# A nanobody against a fungal cyclophilin domain

The starting design was a 122-residue nanobody that sat against its target with all three binding loops, CDR1, CDR2 and CDR3. That target was the cyclophilin-type domain of peptidyl-prolyl cis-trans isomerase-like 2 from *Emericella nidulans*.

Target sequence: QKGYARISTTSGDINLELHTEYAPKAVWNFIKLAKKGYYKDVTFHRNIKGFMIQGGDPTGTGRGGESIWGKYFNDEFEGPLKHDSRGTLSMANKGKNTNSSQFFIAYRALPHLNLKHTIFGHVIDDPTPSSPTLNKLETHPVNPTTNRPTPDIRIVDVTI

Starting binder: QVQLQESGGGLVQAGGSLRLSCTTSGFTDYIDALSWFRQAPGEEREFVGAIKGFSGETYYADSVKGRFTISRDNAKNTFYLQMNSLKTEDTAVYYCAARVVFVTKQKPDEYWGQGTQVTVSS

Backbone model:
Amino acid sequence: QKGYARISTTSGDINLELHTEYAPKAVWNFIKLAKKGYYKDVTFHRNIKGFMIQGGDPTGTGRGGESIWGKYFNDEFEGPLKHDSRGTLSMANKGKNTNSSQFFIAYRALPHLNLKHTIFGHVIDDPTPSSPTLNKLETHPVNPTTNRPTPDIRIVDVTI
Amino acid sequence: QVQLQESGGGLVQAGGSLRLSCTTSGFTDYIDALSWFRQAPGEEREFVGAIKGFSGETYYADSVKGRFTISRDNAKNTFYLQMNSLKTEDTAVYYCAARVVFVTKQKPDEYWGQGTQVTVSS
Repeated sequence: QKGYARISTTSGDINLELHTEYAPKAVWNFIKLAKKGYYKDVTFHRNIKGFMIQGGDPTGTGRGGESIWGKYFNDEFEGPLKHDSRGTLSMANKGKNTNSSQFFIAYRALPHLNLKHTIFGHVIDDPTPSSPTLNKLETHPVNPTTNRPTPDIRIVDVTI
Repeated sequence: QVQLQESGGGLVQAGGSLRLSCTTSGFTDYIDALSWFRQAPGEEREFVGAIKGFSGETYYADSVKGRFTISRDNAKNTFYLQMNSLKTEDTAVYYCAARVVFVTKQKPDEYWGQGTQVTVSS
């Protein structure tokens, strides 16, 4: 069964379809964290043009974040999903079975990440076709050494 | 195994041109930037220029702007430093480097070639 979410950012909204059938734990984790306000005011701490944008760490450092369960949870690689397009929504991690709260949205196909990061959704059509949010995010200035957005891009809220 | 190998160094007269090559192999992750650095005897290693791996944007140190050009041939896994209007102060060992980024960690990995000598005589 498909779910939907919207990440409202300081650069616009990202509308998501969530892949409940293939990544039920990752989707549940994301929904529950969103509903408790876990992602509110959280930055996208790393944004790499042509690669991906990464966020979901309340510390803003890239080293933090907890799952809804307070512990790492397992990867979900069942089914046909691949990092085959711009807009793929996937879990960041620190290696095998270390999912917590961090996620990334791909700017392109990233096949080398298949079977390494749990895909749990994708970006659906942007309601502002003249200036799509994902394009605004990708072209947002970053510190060239750290790839941190300057100024910060923040999650205003996540709605289910 | 990741490898970087420079070639094309040598002796050239001031005002001349030289093209350096850097061949990359064994990279399985995203290369964020391919860069050239140089180091003259008794000096610190100095940034020369870079090409971003995805966007293709190029960046140059002020000392070489307008004289040096970085380009890339993805089919050959090679990027180049075209050096024109060479000056004696361009004499150095030139290194290519790759910066590789990951979703799994914040620090990029940096890989370096062995270096190739460029000597500009007056």

Numbering runs sequentially along each chain, without an antibody scheme. In CDR1, Tyr30 rested on target Phe51 and His112. In CDR2, Phe54 lay against target Gly50 and Arg108. In CDR3, Val101 met target Ile48 and Phe51, while Val103 nestled among target Ala92, Phe104 and His117. Target Arg46 touched binder Gln106 and hydrogen-bonded to the backbone of binder Phe102.

All structures and binding outcomes here were computer predictions, not measurements.

## 1. p.Phe102Arg and p.Gln106Asp

These edits left the binder about as potent as the start in the prediction, and were not kept. Arg102 preserved the backbone bond to target Arg46, which needs no particular side chain. Asp106 formed a salt bridge with target Arg63, but binder Tyr30 and Val101 left target Phe51, possibly offsetting it.

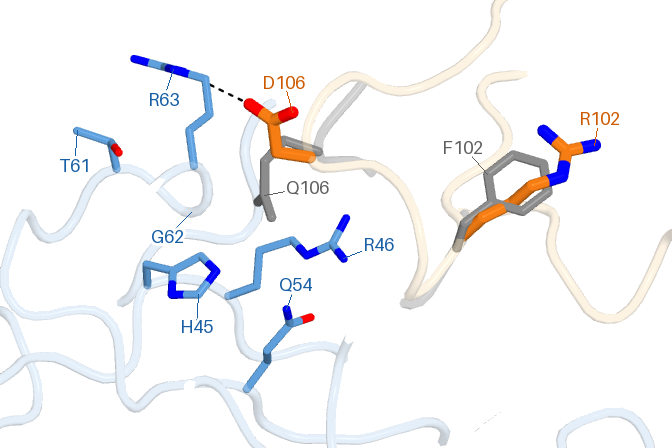
The p.Gln106Asp and p.Phe102Arg edits near target Arg46 and Arg63, with old side chains gray, new ones orange and target residues blue. These views use one predicted model apiece and draw its polar contacts as dashes; only those that persist from model to model count as bonds in the text.

## 2. p.Val103Gly

Compared with the start, p.Val103Gly probably produced looser predicted binding. Glycine bonded to target Arg46 through its backbone but had no side chain to set against target Ala92, Phe104 and His117, and the binder shifted.

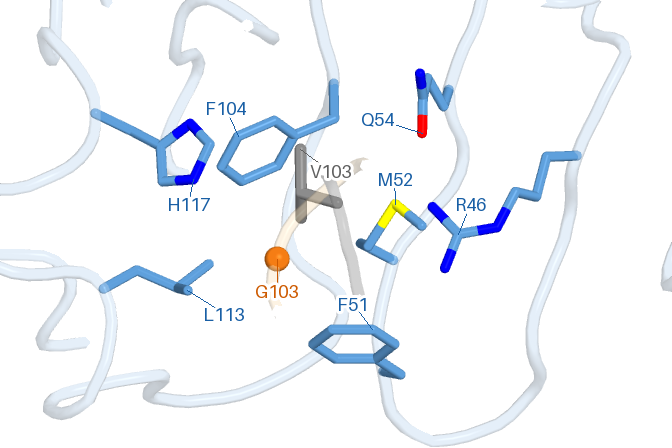
The p.Val103Gly edit beside target Phe104 and His117.

## 3. p.Thr104Leu

With p.Thr104Leu, the modelled complex probably formed less readily than the starting one. Leucine leaned on target Lys94, which threonine had only grazed. Packing on target Phe51 and Arg108 was lost elsewhere, perhaps outweighing that gain.

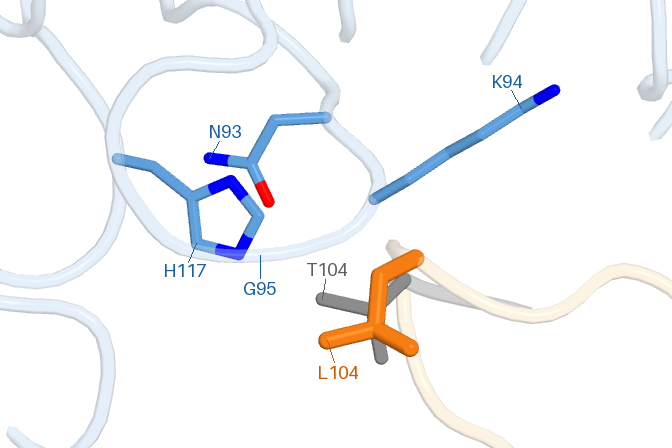
The p.Thr104Leu edit beside target Asn93 and Lys94.

## 4. p.Lys52Arg, p.Phe54Asp and p.Thr104Ser

Consider these edits together: predicted affinity rose above the start, and this design became the current lead. Position 54 moved from target Gly50 and Arg108 to target Lys49, a plausible neighbor for an acid. Arg52 brushed target Pro144 and Asn147, and Ser104 settled on target Lys94. Elsewhere, binder Asp29 gained packing on target Leu113 and a salt bridge to target Lys116. No single edit could be credited.

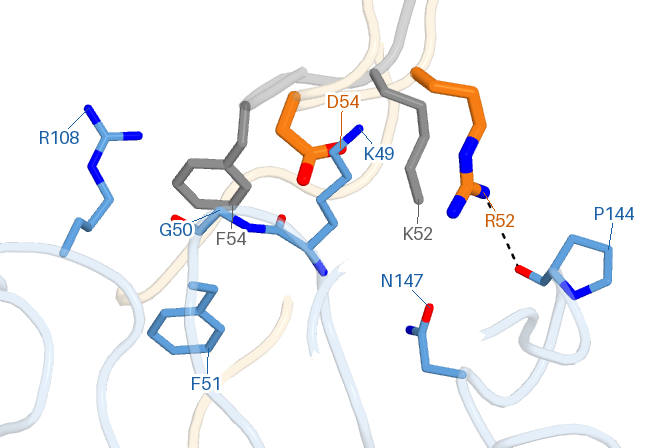
The p.Phe54Asp and p.Lys52Arg edits with target Lys49, Arg108 and Pro144.

## 5. p.Ala33Val, p.Lys105Arg and p.Pro108Ser

Per the model, these edits moved binding neither up nor down, so design 4 remained the current lead. Arg105 retained lysine's charge and backbone bond to target Arg46. Position 33 still lacked a steady partner, and Ser108 only skimmed target Thr145.

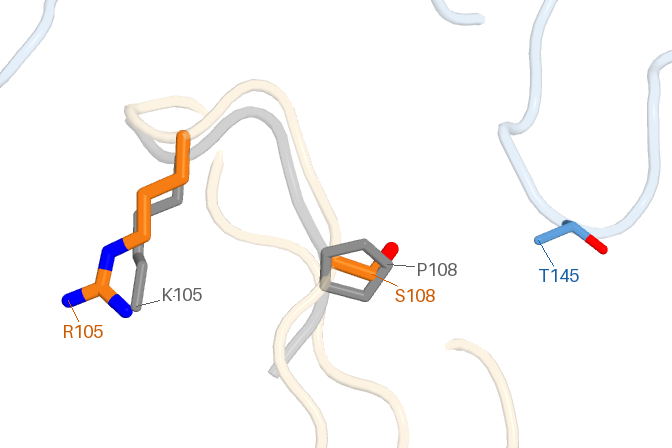
The p.Lys105Arg and p.Pro108Ser edits with target Thr145.

## 6. p.Thr28Gly, p.Tyr30Met and p.Asp54Gln

This combination was predicted to render the binder far less potent than the current lead. No reliable placement emerged. Tyr30 had covered target Ile48 and Phe51 and bonded to the backbone of target Lys49, so its loss was one plausible cause.

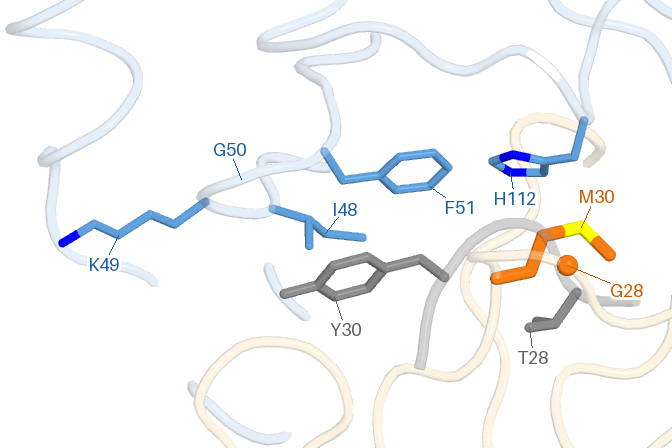
The p.Tyr30Met and p.Thr28Gly edits with target Ile48, Phe51 and His112.

## 7. p.Tyr30Glu, p.Asp54Tyr and p.Val101Phe

Against the current lead, these edits produced looser computed binding. Glu30 paired with target Arg108, Tyr54 took over target Ile48 and Phe51, and Phe101 reached target Arg46, Thr146 and Asn147. These gains apparently did not repay losses that included Tyr30's contacts and Asp29's packing on target Leu113.

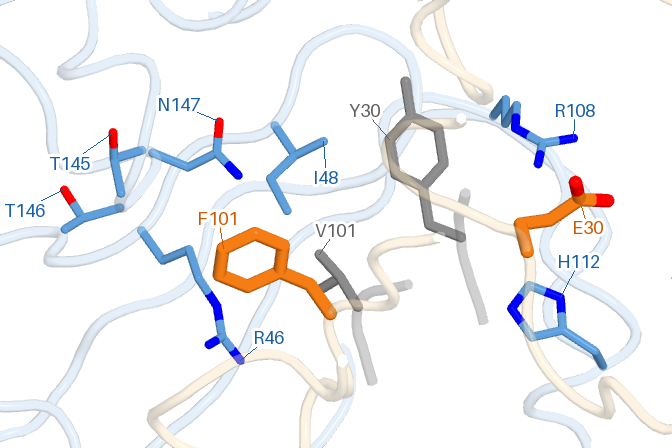
The p.Val101Phe and p.Tyr30Glu edits with target Arg46, Ile48 and Arg108.

## 8. p.Asp54His and p.Val103Gln

After these edits, the complex was expected to form far less readily than the current lead's. The binder's position became uncertain. Val103 had occupied a largely nonpolar pocket of target Phe51, Ala92, Phe104 and His117, which may not suit a longer, polar glutamine, though His54 could also have contributed.

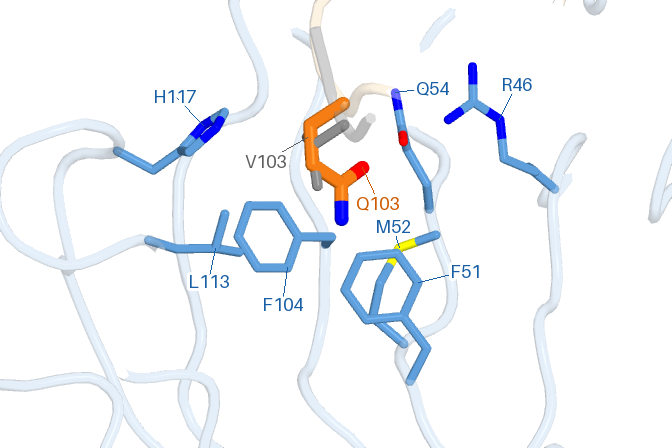
The p.Val103Gln edit among target Phe51, Phe104 and His117.

## 9. p.Arg52Lys and p.Asp54Phe

Consider these two reversions: predicted affinity fell below the current lead's. Phe54 returned to target Gly50 and Arg108, and binder Asp29 lost target Leu113 and Lys116. Because Ser104 stayed, the comparison showed that at least one of design 4's CDR2 edits mattered.

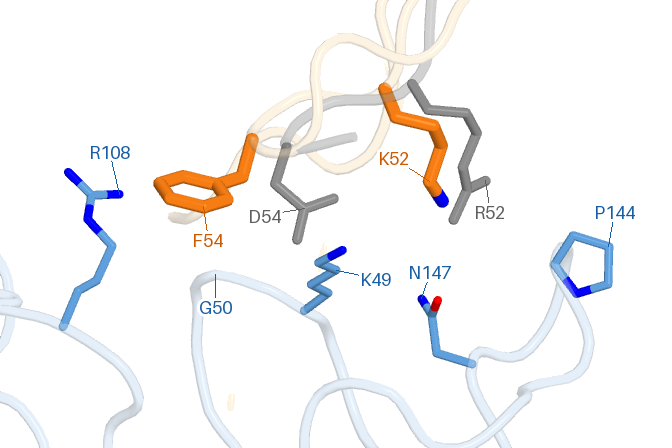
The p.Asp54Phe and p.Arg52Lys edits with target Gly50, Arg108 and Pro144.

## 10. p.Gln106Ser

Per the model, binding moved upward after p.Gln106Ser, and this design replaced design 4 as the current lead. Position 106 traded a backbone bond to target Arg46 for packing on target Gly62, while binder Val101 gained contact with that arginine. The smaller side chain may have let CDR3 settle more comfortably.

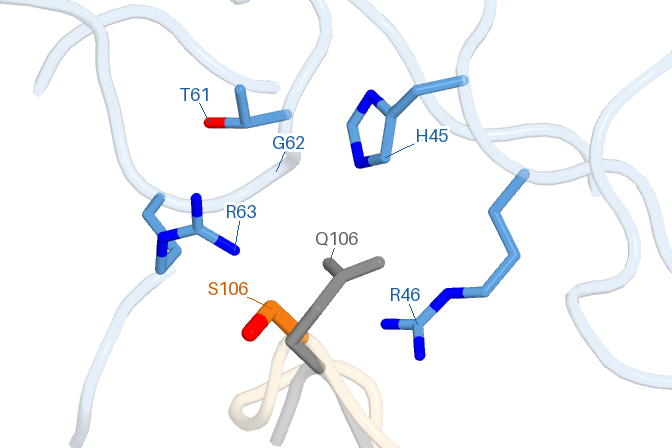
The p.Gln106Ser edit near target Arg46 and Gly62.

## 11. p.Val101Glu, p.Val103Tyr and p.Ser106Tyr

These edits rendered the modelled binder far less potent than the current lead. It had no dependable pose. A charge replaced the valine on target Arg46 and Ile48, and rings replaced small residues at the pocket and target Gly62, so crowding or a buried charge could have been responsible.

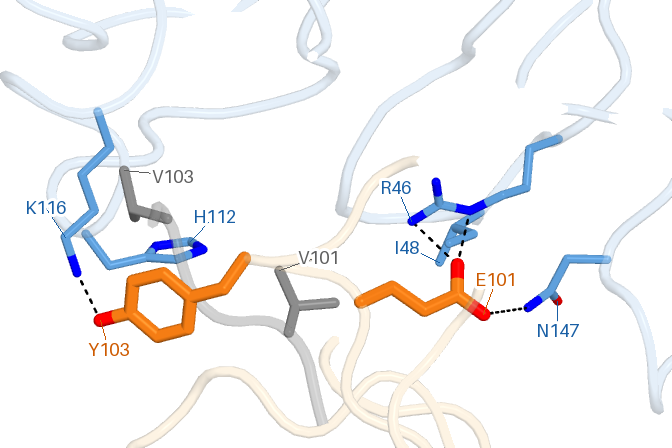
The p.Val103Tyr and p.Val101Glu edits with target Arg46 and Ile48, the old binder overlaid on the new pose.

## 12. p.Asp54Phe and p.Ser106Gln

This pair produced looser predicted binding than the current lead. Phe54 spread over target Ile48, Gly50 and Phe51, while Gln106 only grazed target Gly62 and its surroundings. As in design 9, binder Asp29 lost target Leu113 and Lys116, suggesting that a ring at 54 disturbed the seating of CDR1.

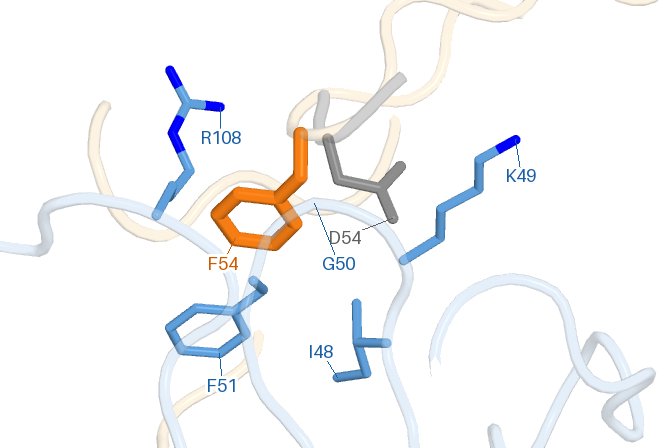
The p.Asp54Phe edit with target Ile48, Gly50 and Phe51, the old binder overlaid on the new pose.

## 13. p.Asp29Met and p.Arg99Ser

With these edits, the complex was predicted to form far less readily than the current lead's. Its geometry was unresolved. Methionine could not reproduce Asp29's salt bridge to target Lys116, and serine was probably too short for Arg99's bond to the backbone of target Pro144.

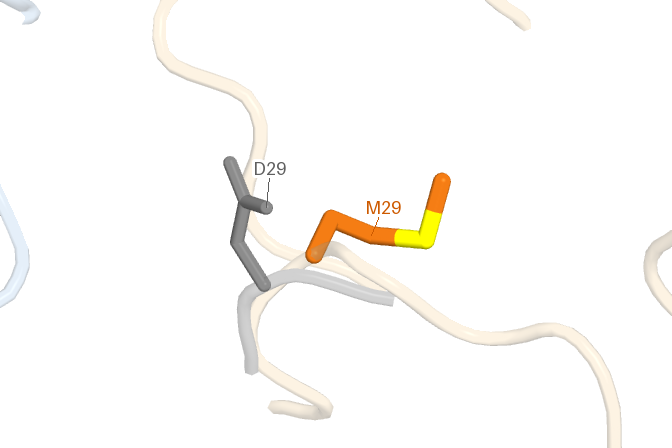
The p.Asp29Met edit, with the old binder overlaid on the new pose and no target residue close enough to draw.

## 14. p.Asp29His and p.Ser104Asn

Consider this pair: computed affinity dropped far below the current lead's. Asn104 still rested on target Lys94. His29, however, merely brushed target His112 and Lys116, giving up aspartate's backbone bond, packing and salt bridge, which made it the likelier cause.

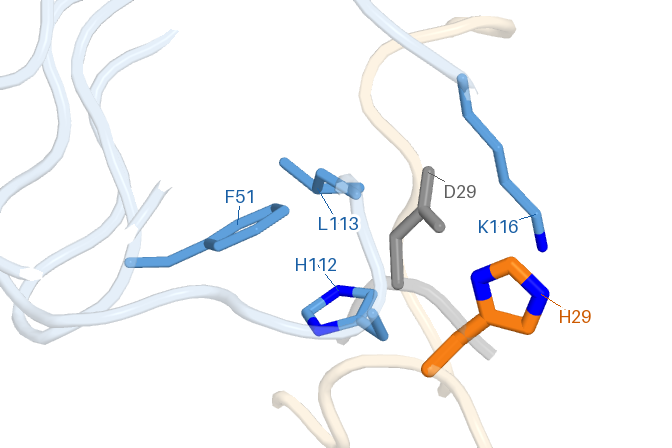
The p.Asp29His edit near target His112, Leu113 and Lys116.

## 15. p.Arg99Thr, p.Val101Trp and p.Val103Gln

Per the model, these edits sent binding sharply downward from the current lead. The binder could not be placed reliably. Arg99's bond to target Pro144 and the valines' fit against target Ile48 and the pocket were all at stake, and their effects could not be separated.

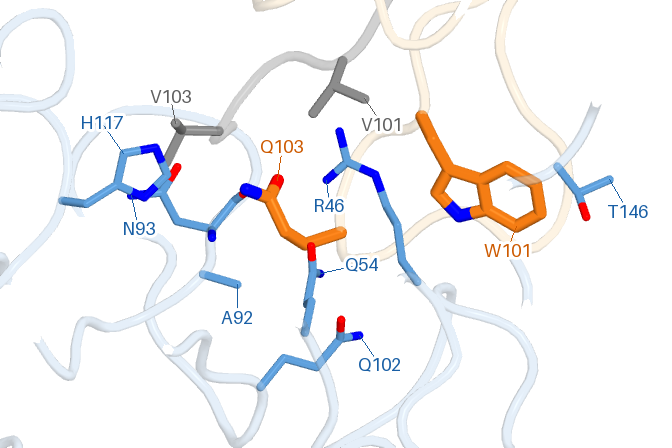
The p.Val103Gln and p.Val101Trp edits with target Arg46, Ala92 and His117, the old binder overlaid on the new pose.

## 16. p.Asp54Glu, p.Val101Glu and p.Phe102Gln

These edits were predicted to leave the binder far less potent than the current lead. Glu54 and Glu101 formed salt bridges with target Arg108 and Arg46, respectively, and Gln102 kept its backbone bond. Binder Asp29, though, lost its bonds to target His112 and Lys116. The new charge pairs may not have covered that loss and the cost of shedding water.

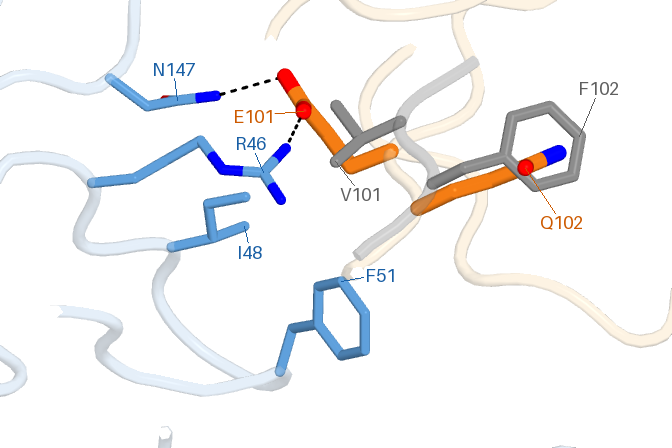
The p.Val101Glu and p.Phe102Gln edits with target Arg46, Ile48 and Asn147.

## 17. p.Asp29Leu

Alone, p.Asp29Leu produced far looser modelled binding than the current lead. Leucine, similar in shape but uncharged, made no steady contact where aspartate had engaged target His112, Leu113 and Lys116. This design isolated the importance of Asp29.

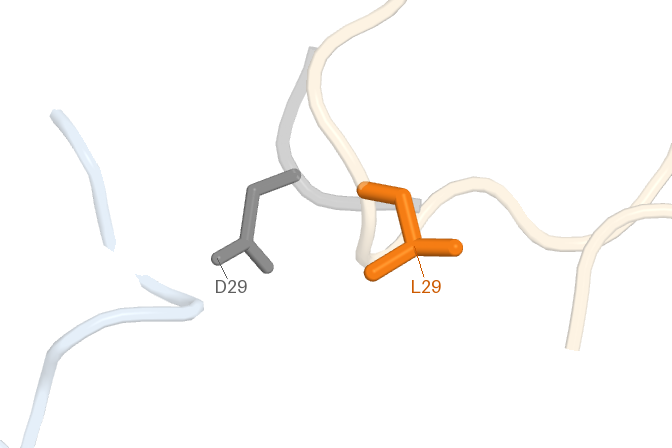
The p.Asp29Leu edit, with the old binder overlaid on the new pose and no target residue within drawing range.

## 18. p.Thr28Ile and p.Phe102Tyr

With these edits, the complex was expected to form more readily than design 10's, making this the current lead. Ile28 still only grazed target His112, and Tyr102 kept the backbone bond to target Arg46. Binder Val103 switched its backbone bond from target Arg46 to Gln54, but the contacts did not clearly explain the gain.

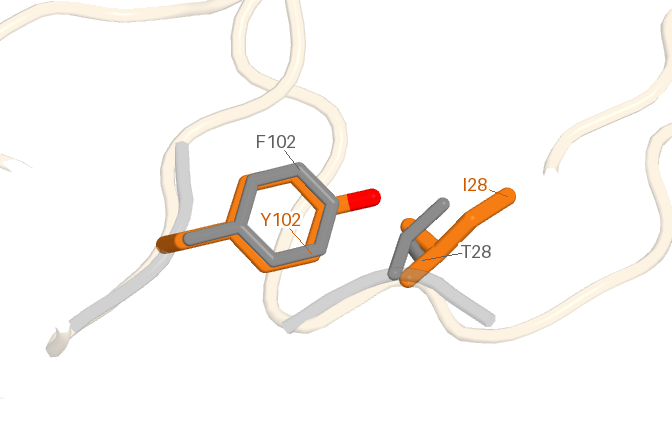
The p.Phe102Tyr and p.Thr28Ile edits, with no target residue near enough to draw.

## 19. p.Ser104Gln and p.Ser106Trp

Consider these enlargements: predicted affinity was about unchanged, and the current lead stood. Gln104 exchanged target Lys94 for packing and a hydrogen bond on target Asn93, while Trp106 covered target Gly62 and Arg63. Binder Val103 lost its bond to target Gln54, perhaps cancelling those gains. Small size was evidently not essential at 106.

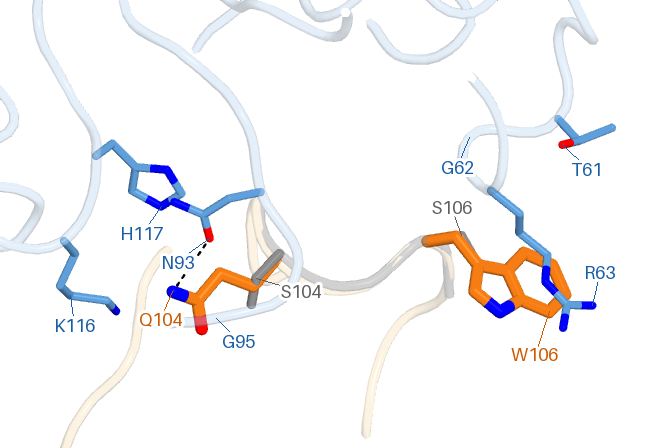
The p.Ser104Gln and p.Ser106Trp edits with target Gly62, Arg63 and Asn93.

## What this target wants from a binder

Design 18 was best overall, with far better predicted binding than the start. It carried p.Thr28Ile, p.Lys52Arg, p.Phe54Asp, p.Phe102Tyr, p.Thr104Ser and p.Gln106Ser.

Final binder: QVQLQESGGGLVQAGGSLRLSCTTSGFIDYIDALSWFRQAPGEEREFVGAIRGDSGETYYADSVKGRFTISRDNAKNTFYLQMNSLKTEDTAVYYCAARVVYVSKSKPDEYWGQGTQVTVSS

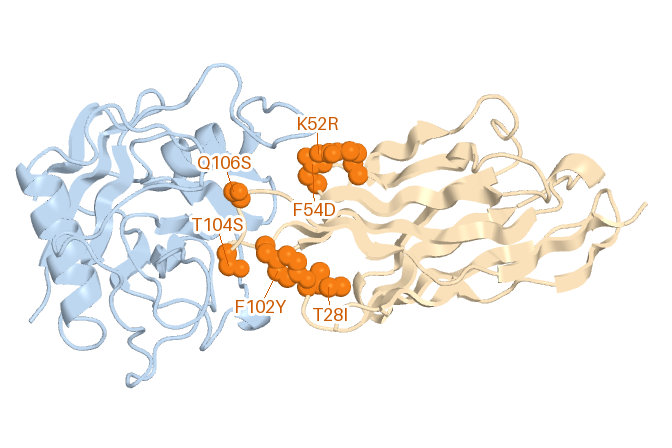
The final complex, with the target pale blue, the binder pale orange and side chains that differ from the start as orange spheres.

In CDR1, the predictions favored aspartate at 29, facing target His112, Leu113 and Lys116. Less directly, they supported tyrosine at 30 on target Ile48 and Phe51. In CDR2, they favored Arg52 together with Asp54. Binder Arg52 and Arg99 bonded to the backbone of target Pro144, and the untested Asp32 to target Asn147.

In CDR3, they favored compact nonpolar residues: valine at 101 against target Arg46 and Ile48, and valine at 103 in the target's Phe51, Ala92, Phe104 and His117 pocket. Binder positions 102 and 105 held target Arg46 through their backbones and tolerated some variation. Serine suited 104 and 106, although larger residues there were tolerated as a pair.

The predictions argued against replacing Asp29 and, mostly through combined edits, against rings at 54 and bulky or polar residues at 101 and 103. Extra salt bridges brought no predicted benefit when established contacts were lost alongside them.